User: What are the starting sequences, and how does the design sit on its target?

Target: MREASALGILYSAAAARALGISSSDLECLDVIAAQQPVTAGALAAATGLTTGAITGVVDRLETAGFVRRVRPEADRRKVLISTTDAFLAEVVPLFEPMRRLQSAVVERHGAEQLQTVANFMTLSLQAAREAIVEISQRPGKERPRDRSRR

Starting binder: SEIEEILKGGLTPKEIQEKIKEIMEKILDEVKENPNDPEIVYKQLKRIVDIWNEVYERYKKGEASAIIYVLLMGISQKYLFEIFAVLS

Modelled complex:
Amino acid sequence: MREASALGILYSAAAARALGISSSDLECLDVIAAQQPVTAGALAAATGLTTGAITGVVDRLETAGFVRRVRPEADRRKVLISTTDAFLAEVVPLFEPMRRLQSAVVERHGAEQLQTVANFMTLSLQAAREAIVEISQRPGKERPRDRSRR
Amino acid sequence: SEIEEILKGGLTPKEIQEKIKEIMEKILDEVKENPNDPEIVYKQLKRIVDIWNEVYERYKKGEASAIIYVLLMGISQKYLFEIFAVLS
Repeated sequence: MREASALGILYSAAAARALGISSSDLECLDVIAAQQPVTAGALAAATGLTTGAITGVVDRLETAGFVRRVRPEADRRKVLISTTDAFLAEVVPLFEPMRRLQSAVVERHGAEQLQTVANFMTLSLQAAREAIVEISQRPGKERPRDRSRR
Repeated sequence: SEIEEILKGGLTPKEIQEKIKEIMEKILDEVKENPNDPEIVYKQLKRIVDIWNEVYERYKKGEASAIIYVLLMGISQKYLFEIFAVLS
């Protein structure tokens, strides 16, 4: 548990460093990617940050080239936030090591190896059943001694 | 299949996220309900990796958008770490 939780934190920090943004800005960027197109108000609600804090985060992400603001013609006071193609291009390679390395682990333990484990468990259970039968065939112990024979 | 619905297109990023989360929650639930069954745990981990590889191959061929792959990897990796936490 602790090792797995620490790895998740380290992975997120490594991704943020590779993108040149803070971990907290990356958390906001993840929300934008999943909910786009999205307003600053919706981001504030989703992240728990104030609208002022969200404005700062979006400014930094826009300066980094990862998001853009769009004002719809129908309501120019409304600002929608979406990710850019540049963000997508930069993040795709960051996922490749996890996909490749986890694939190798899974492929190393394929169906043949799983079948071998299942066969071993089946044979071991049968051996245990046979041992139980052998014990059960032993004469029961009686205390005190049966005197009807003498 | 559930992944084919995502790959067909026509879904918003939010709808794609919701579908991915639904798949991942089912996977996590199977692991949580069977944490000591190596066959079930292996099959669920393999299911994640198989989905990753299928979507990546479609993305390389231009048959799936980058946003689908990005959302898949970003969301499912969090679930992968949650599975590791259950097993450790």

Model: The target is a MarR-type helix-turn-helix protein from Methylobacterium, and the design is an 88-residue minibinder. All structures and binding effects here are computed; none is measured.

The binder's third and fourth helices lie along the target helix carrying Phe95, Met98, Arg99, Gln102 and Val106. The fourth also reaches target Tyr11 and Asp30, while the second rests against target Ala34. Each step makes replacements in the parent sequence, meaning the best binder so far.

User: Sort glutamine in place of Glu15 into one of three bins: stronger binder, weaker binder, or no change.

Model: No real change is predicted, so the parent sequence stays. Position 15, in the binder's second helix, has no lasting target contact with either side chain, which may be why its charge matters little. Elsewhere, binder Lys78 loses its salt bridge to target Asp30 at no evident cost.

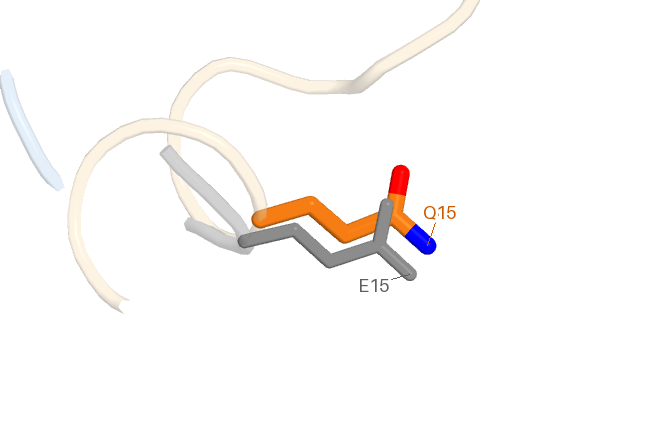
Glutamine in place of Glu15, with the old side chain gray and the new one orange; target residues, blue in close-ups, are too distant to appear. Only one of the repeated predictions is pictured each time, with dashes for its possible hydrogen bonds; a bond that most other predictions lack is treated as absent in the text.

User: Is a variant with valine in place of both Leu80 and Phe81, and glycine in place of Ala85, worth pursuing for binding?

Model: No, it is predicted to bind worse. All three lie in the fourth helix. Leu80 rests against target Met98 and Gln102, and Phe81 against target Leu7, Gly8 and Tyr11. Val80 has no lasting contact, Val81 reaches only target Ala4, Gly85 loses a faint touch there, and the binder shifts. Shorter side chains probably leave gaps, though no single replacement can be blamed.

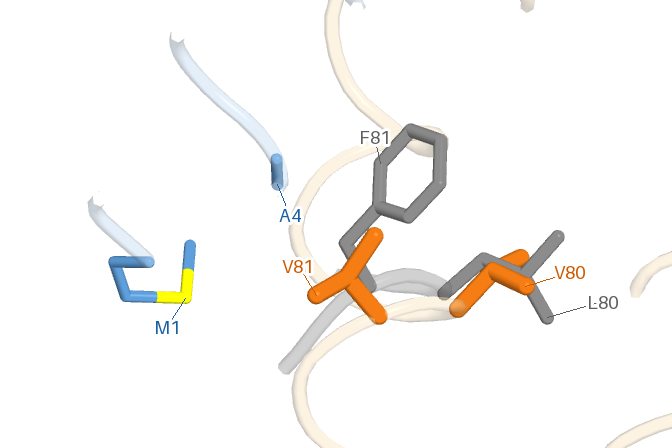
Valine in place of Leu80 and Phe81 near target Met1 and Ala4, with the old binder laid onto the new pose.

User: How does tyrosine in place of Met73 look for binding?

Model: Poor; predicted binding deteriorates sharply. Met73, in the fourth helix, lies against target Phe95 and Arg99. Tyrosine keeps both, adds target Met98, and hydrogen bonds to target Gln102 and the Arg99 backbone. But the binder shifts, and its Lys14 and Gln17 leave target Ala34. The rigid ring may fit only by displacing the rest of the interface.

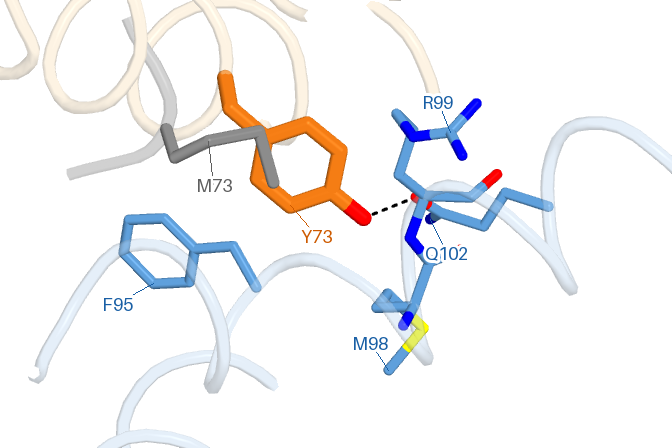
Tyrosine in place of Met73, beside target Phe95, Met98, Arg99 and Gln102.

User: Imagine the parent sequence with glutamine in place of Glu39, phenylalanine in place of Asn53 and tyrosine in place of Leu71. How would its affinity compare?

Model: Its expected affinity is far lower. In the third helix, position 39 trades packing on target Leu114 for a graze of target Ala111, and Phe53 cannot make asparagine's hydrogen bonds to target Arg99 and Ser103. In the fourth, Tyr71 gains hydrogen bonds to target Gln36 and the Ala33 backbone but leaves Ala34. The pose moves. Lost polar pairing and added bulk are both plausible causes.

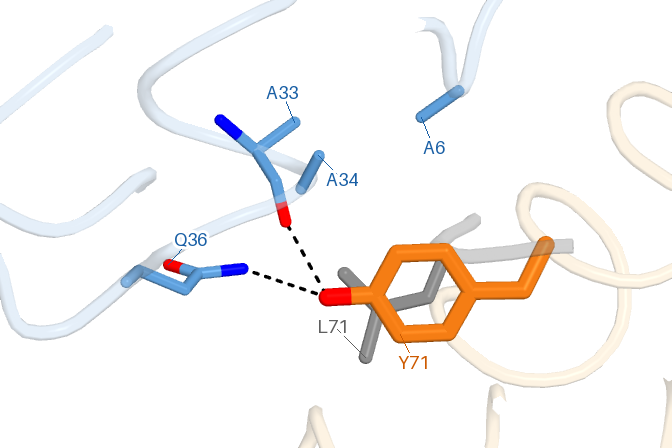
Tyrosine in place of Leu71, with target Ala6, Ala33, Ala34 and Gln36.

User: True or false: with glutamine in place of Tyr42, the design binds less tightly than the parent sequence.

Model: False; predicted binding is roughly equal, and the parent sequence stays. Tyr42, in the third helix, hydrogen bonds to the backbone of target Val106 and His109. Glutamine keeps the Val106 bond and nestles against target Gly110 and Leu114. Some fourth-helix contacts fade as third-helix ones appear. A long hydrogen-bond donor seems enough here, even without a ring.

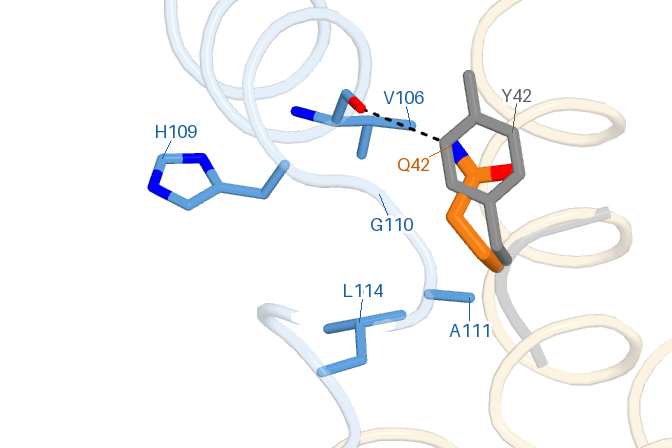
Glutamine in place of Tyr42 near target Val106, His109 and Gly110, with the old binder laid onto the new pose.

User: Which bin takes arginine in place of Tyr56: stronger, weaker or no change?

Model: Much weaker, by prediction. Tyr56, in the third helix, lies against target Arg99. Arginine gains a salt bridge to target Glu96 but puts its positive charge beside Arg99, and binder Asn53 loses its hydrogen bond to target Ser103. Repulsion and the loss of the ring probably outweigh the new pairing.

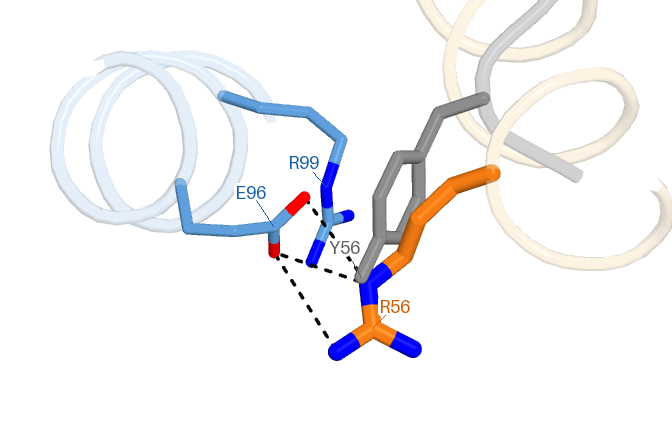
Arginine in place of Tyr56, next to target Glu96 and Arg99.

User: Is alanine in place of Phe84 worth pursuing for binding?

Model: Yes, it is predicted to bind better, and this variant becomes the parent sequence. Phe84, late in the fourth helix, only brushes target Ala4 and Gln102, and alanine still brushes Ala4. The contacts do not explain the gain. Perhaps a small, helix-favoring residue suits a spot where the ring has little to grip.

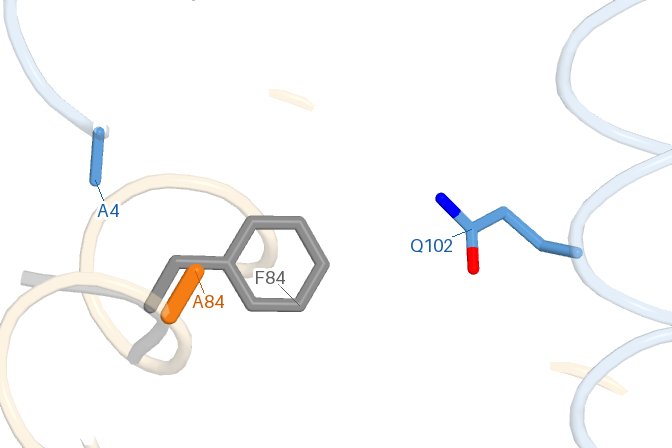
Alanine in place of Phe84, with target Ala4 and Gln102.

User: How do leucine in place of Tyr59, valine in place of Ile75 and leucine in place of Ala84 look together?

Model: Poor, with a steep fall in predicted binding. Leu59, in the third helix, still meets target Val92. Position 75, in the fourth, has no lasting contact either way, and Leu84 loses alanine's light touch on target Ala4. The binder shifts, separating its Val49 from target Gln102. This step cannot show which replacement is responsible.

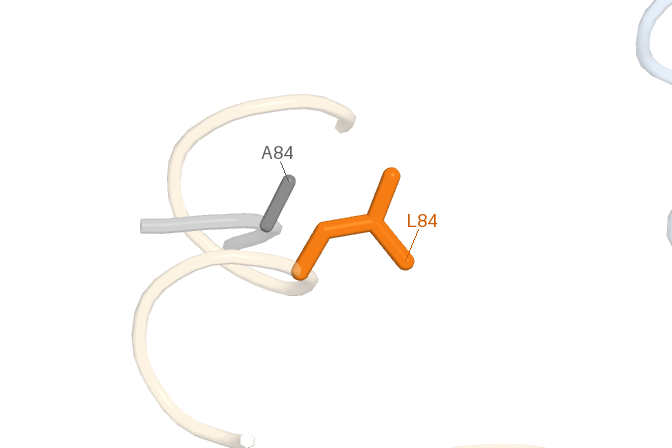
Leucine in place of Ala84, with the old binder laid onto the new pose and no target residue close enough to draw.

User: Imagine histidine in place of Val49, aspartate in place of Tyr69 and glutamine in place of Met73. How would affinity compare?

Model: Predicted affinity is far lower, and the variant has no reliable placement on the target. In the parent sequence, Val49 sits against target Gln102, Ser103 and Val106; Tyr69 touches target Val92 and hydrogen bonds to Glu96; and Met73 covers target Phe95 and Arg99. Making all three more polar probably disrupts central packing, but the new contacts are unknown.

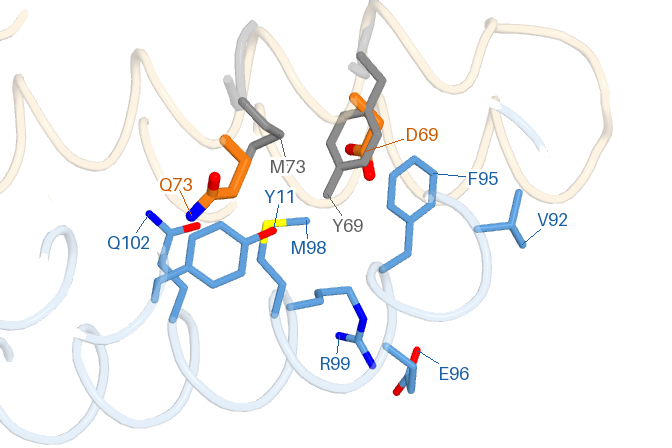
Aspartate in place of Tyr69 and glutamine in place of Met73, with target residues including Val92, Phe95, Glu96 and Arg99.

User: True or false: lysine in place of Tyr56 makes binding less tight.

Model: True, it is expected to bind far less tightly. Like arginine, lysine pairs with target Glu96 while bringing positive charge close to target Arg99, and binder Trp52 again loses target Met98. The repetition suggests that a neutral ring suits this mixed-charge patch better than a cation.

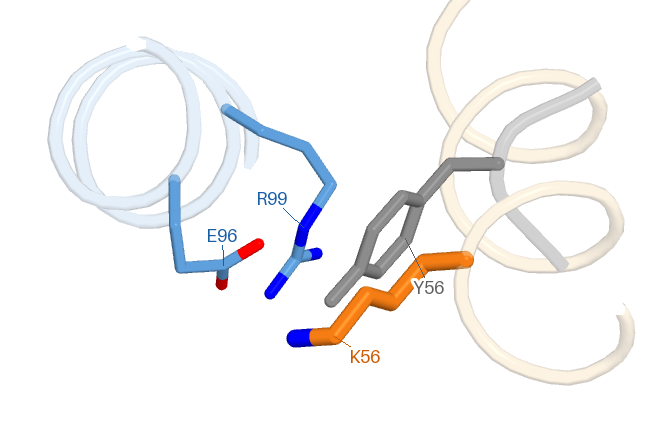
Lysine in place of Tyr56, beside target Glu96 and Arg99.

User: Sort serine in place of Lys14, aspartate in place of Asn53 and methionine in place of Lys78, taken together: stronger, weaker or no change?

Model: The prediction is a much weaker binder. Ser14 only grazes target Ala34, losing the backbone hydrogen bond. Asp53 swaps hydrogen bonds to target Arg99 and Ser103 for a salt bridge to Arg99. Met78 loses lysine's faint contact with target Asp30. The new charge pair apparently fails to offset the losses, whose shares remain unclear.

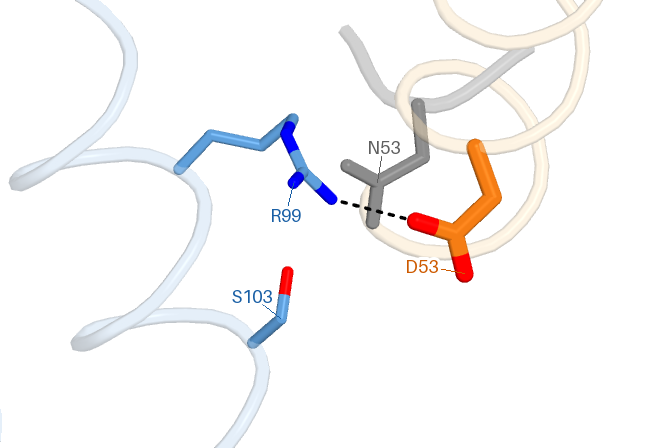
Aspartate in place of Asn53, with target Arg99 and Ser103.

User: Is the variant with alanine in place of Leu80 worth pursuing?

Model: No, predicted binding is far worse. Leu80 leans on target Gln102, which alanine cannot reach. Binder Val49 also loses Gln102, and binder Gln77 loses its hydrogen bond to target Tyr11. Since valine also loses contact at position 80, leucine's length appears to matter.

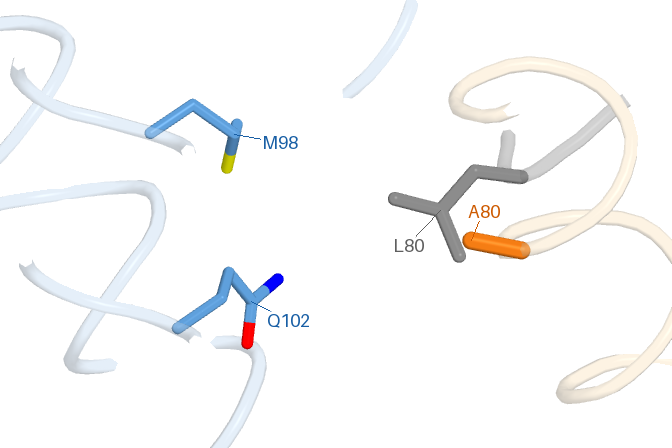
Alanine in place of Leu80, near target Met98 and Gln102.

User: How does phenylalanine in place of Leu71 look?

Model: Poor; modelled binding declines. Leucine fits against target Ala33 and Ala34, whereas phenylalanine holds only Ala33. The pose moves, and binder Lys14 loses its backbone bond to Ala34. Both changes also occur in the variant carrying Tyr71, suggesting that an aromatic ring is too bulky here.

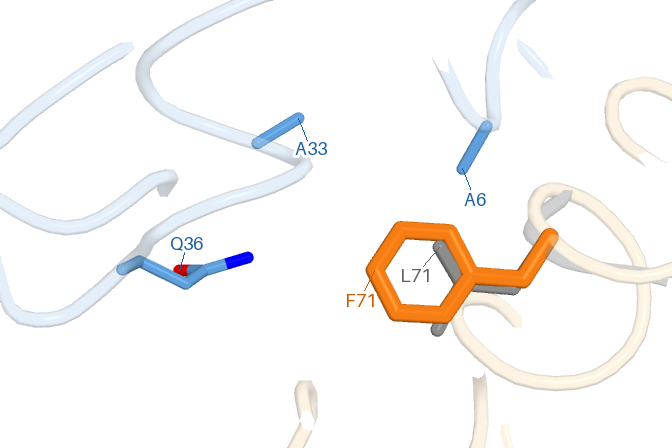
Phenylalanine in place of Leu71 near target Ala6, Ala33 and Gln36, with the old binder laid onto the new pose.

User: Imagine glutamate in place of Lys8, valine in place of Ile40 and leucine in place of Ile67. How would affinity compare with the parent sequence?

Model: Predicted affinity is higher, so all three carry forward into a new parent sequence. Position 8, in a loop, and position 40, in the third helix, have no lasting target contact before or after. Leu67, in the fourth helix, meets target Leu88 as isoleucine does. Elsewhere, binder Pro38 gains target Val117 and binder Tyr42 gains target Phe120. That added hydrophobic packing may explain the gain, but no single replacement earns the credit.

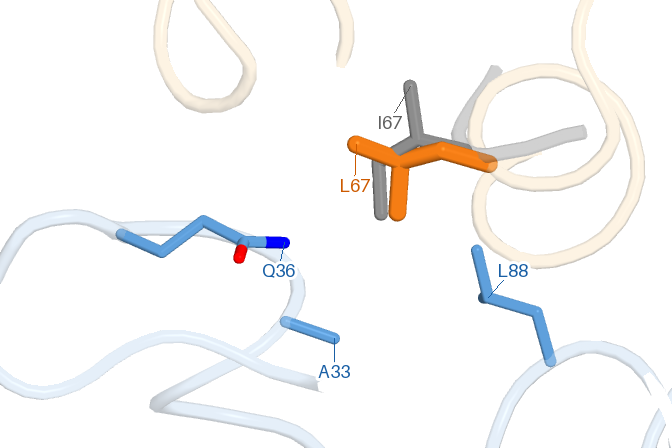
Leucine in place of Ile67, with target Ala33, Gln36 and Leu88.

User: True or false: leucine in place of Tyr59, on its own, makes binding less tight.

Model: True, and the predicted loss is large. Tyrosine rests on target Val92, which leucine now only skims. Farther away, binder Pro38 and Val41 lose target Val117. The earlier Leu59 variant keeps its Val92 contact yet also fares badly, so the ring may help seat the whole helix.

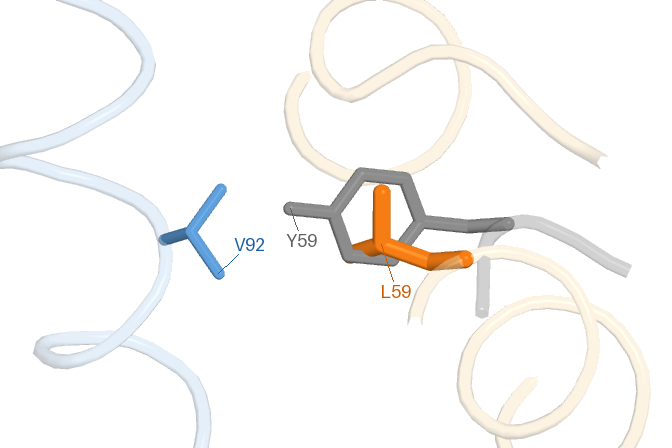
Leucine in place of Tyr59, next to target Val92.

User: Which bin fits arginine in place of Gln17, lysine in place of Tyr56 and arginine in place of Gly74: stronger, weaker or no change?

Model: Far weaker binding is predicted. Arg17 keeps the contact with target Ala34. Arg74, in the fourth helix, turns a slight touch on target Phe95 into packing and forms a salt bridge to target Asp30. Lys56 again pairs with target Glu96 while crowding Arg99 with like charge. Its earlier showing makes it the likely culprit, leaving the arginines' own effects unknown.

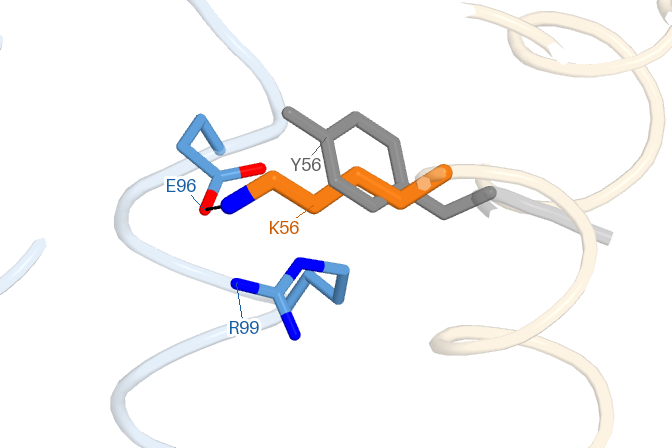
Lysine in place of Tyr56, with target Glu96 and Arg99.

User: Is a variant with valine in place of Pro35, glutamate in place of Lys46 and glutamine in place of Leu67 worth pursuing?

Model: No, it is expected to bind much worse. Loop position 35 loses a glancing contact with target Val117, Glu46 still meets target Val106, and polar Gln67 merely brushes target Gln36 and Leu88. Third-helix packing on target Val117 and Phe120 also goes. Lost hydrophobic contact is a plausible cause, though the three effects cannot be separated.

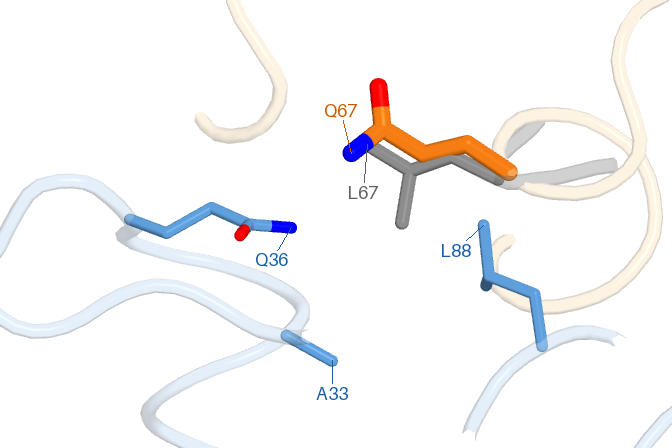
Glutamine in place of Leu67, near target Ala33, Gln36 and Leu88.

User: Which design comes out best overall?

Model: The one with glutamate in place of Lys8, valine in place of Ile40, leucine in place of Ile67 and alanine in place of Phe84. Its predicted binding is far better than the starting design's, and its interface is modelled with confidence.

Final binder: SEIEEILEGGLTPKEIQEKIKEIMEKILDEVKENPNDPEVVYKQLKRIVDIWNEVYERYKKGEASALIYVLLMGISQKYLFEIAAVLS

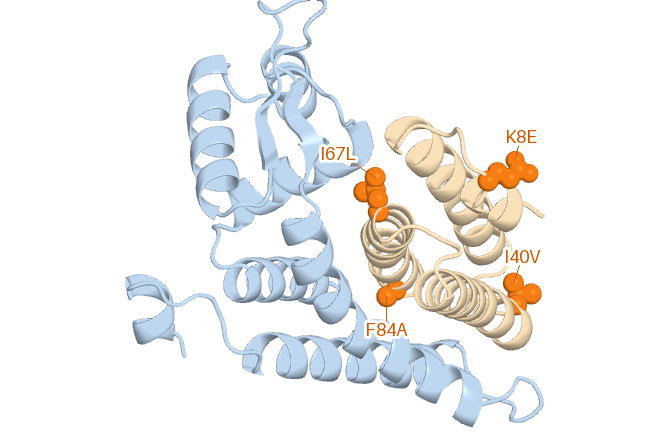
The whole final complex, with the target pale blue, the binder pale orange and the side chains that differ from the start as orange spheres.

User: What does this target want from a binder?

Model: The predictions favor close, largely uncharged packing along its central helix. Single replacements support keeping the binder's Tyr56 against target Arg99, Tyr59 against Val92, flexible Met73 against Phe95, Leu80 against Gln102, and Leu71 against Ala33 and Ala34. Binder position 84 does better with alanine than phenylalanine, and position 42 accepts tyrosine or glutamine as a donor to the target backbone.

Other preferences rest on combined replacements or contacts alone. The binder's Val49, Trp52, Leu67, Tyr69, Val70 and Phe81 supply hydrophobic surface, while its Asn53 and Gln77 supply hydrogen bonds. Nonpolar packing on target Val117, Phe120 and Met121 extends the final interface.

The predictions disfavor positive charge at binder position 56, aromatic rings at 71 and 73, and smaller side chains at 59 and 80. Here, a new salt bridge or hydrogen bond does not appear to repay disturbing the surrounding fit.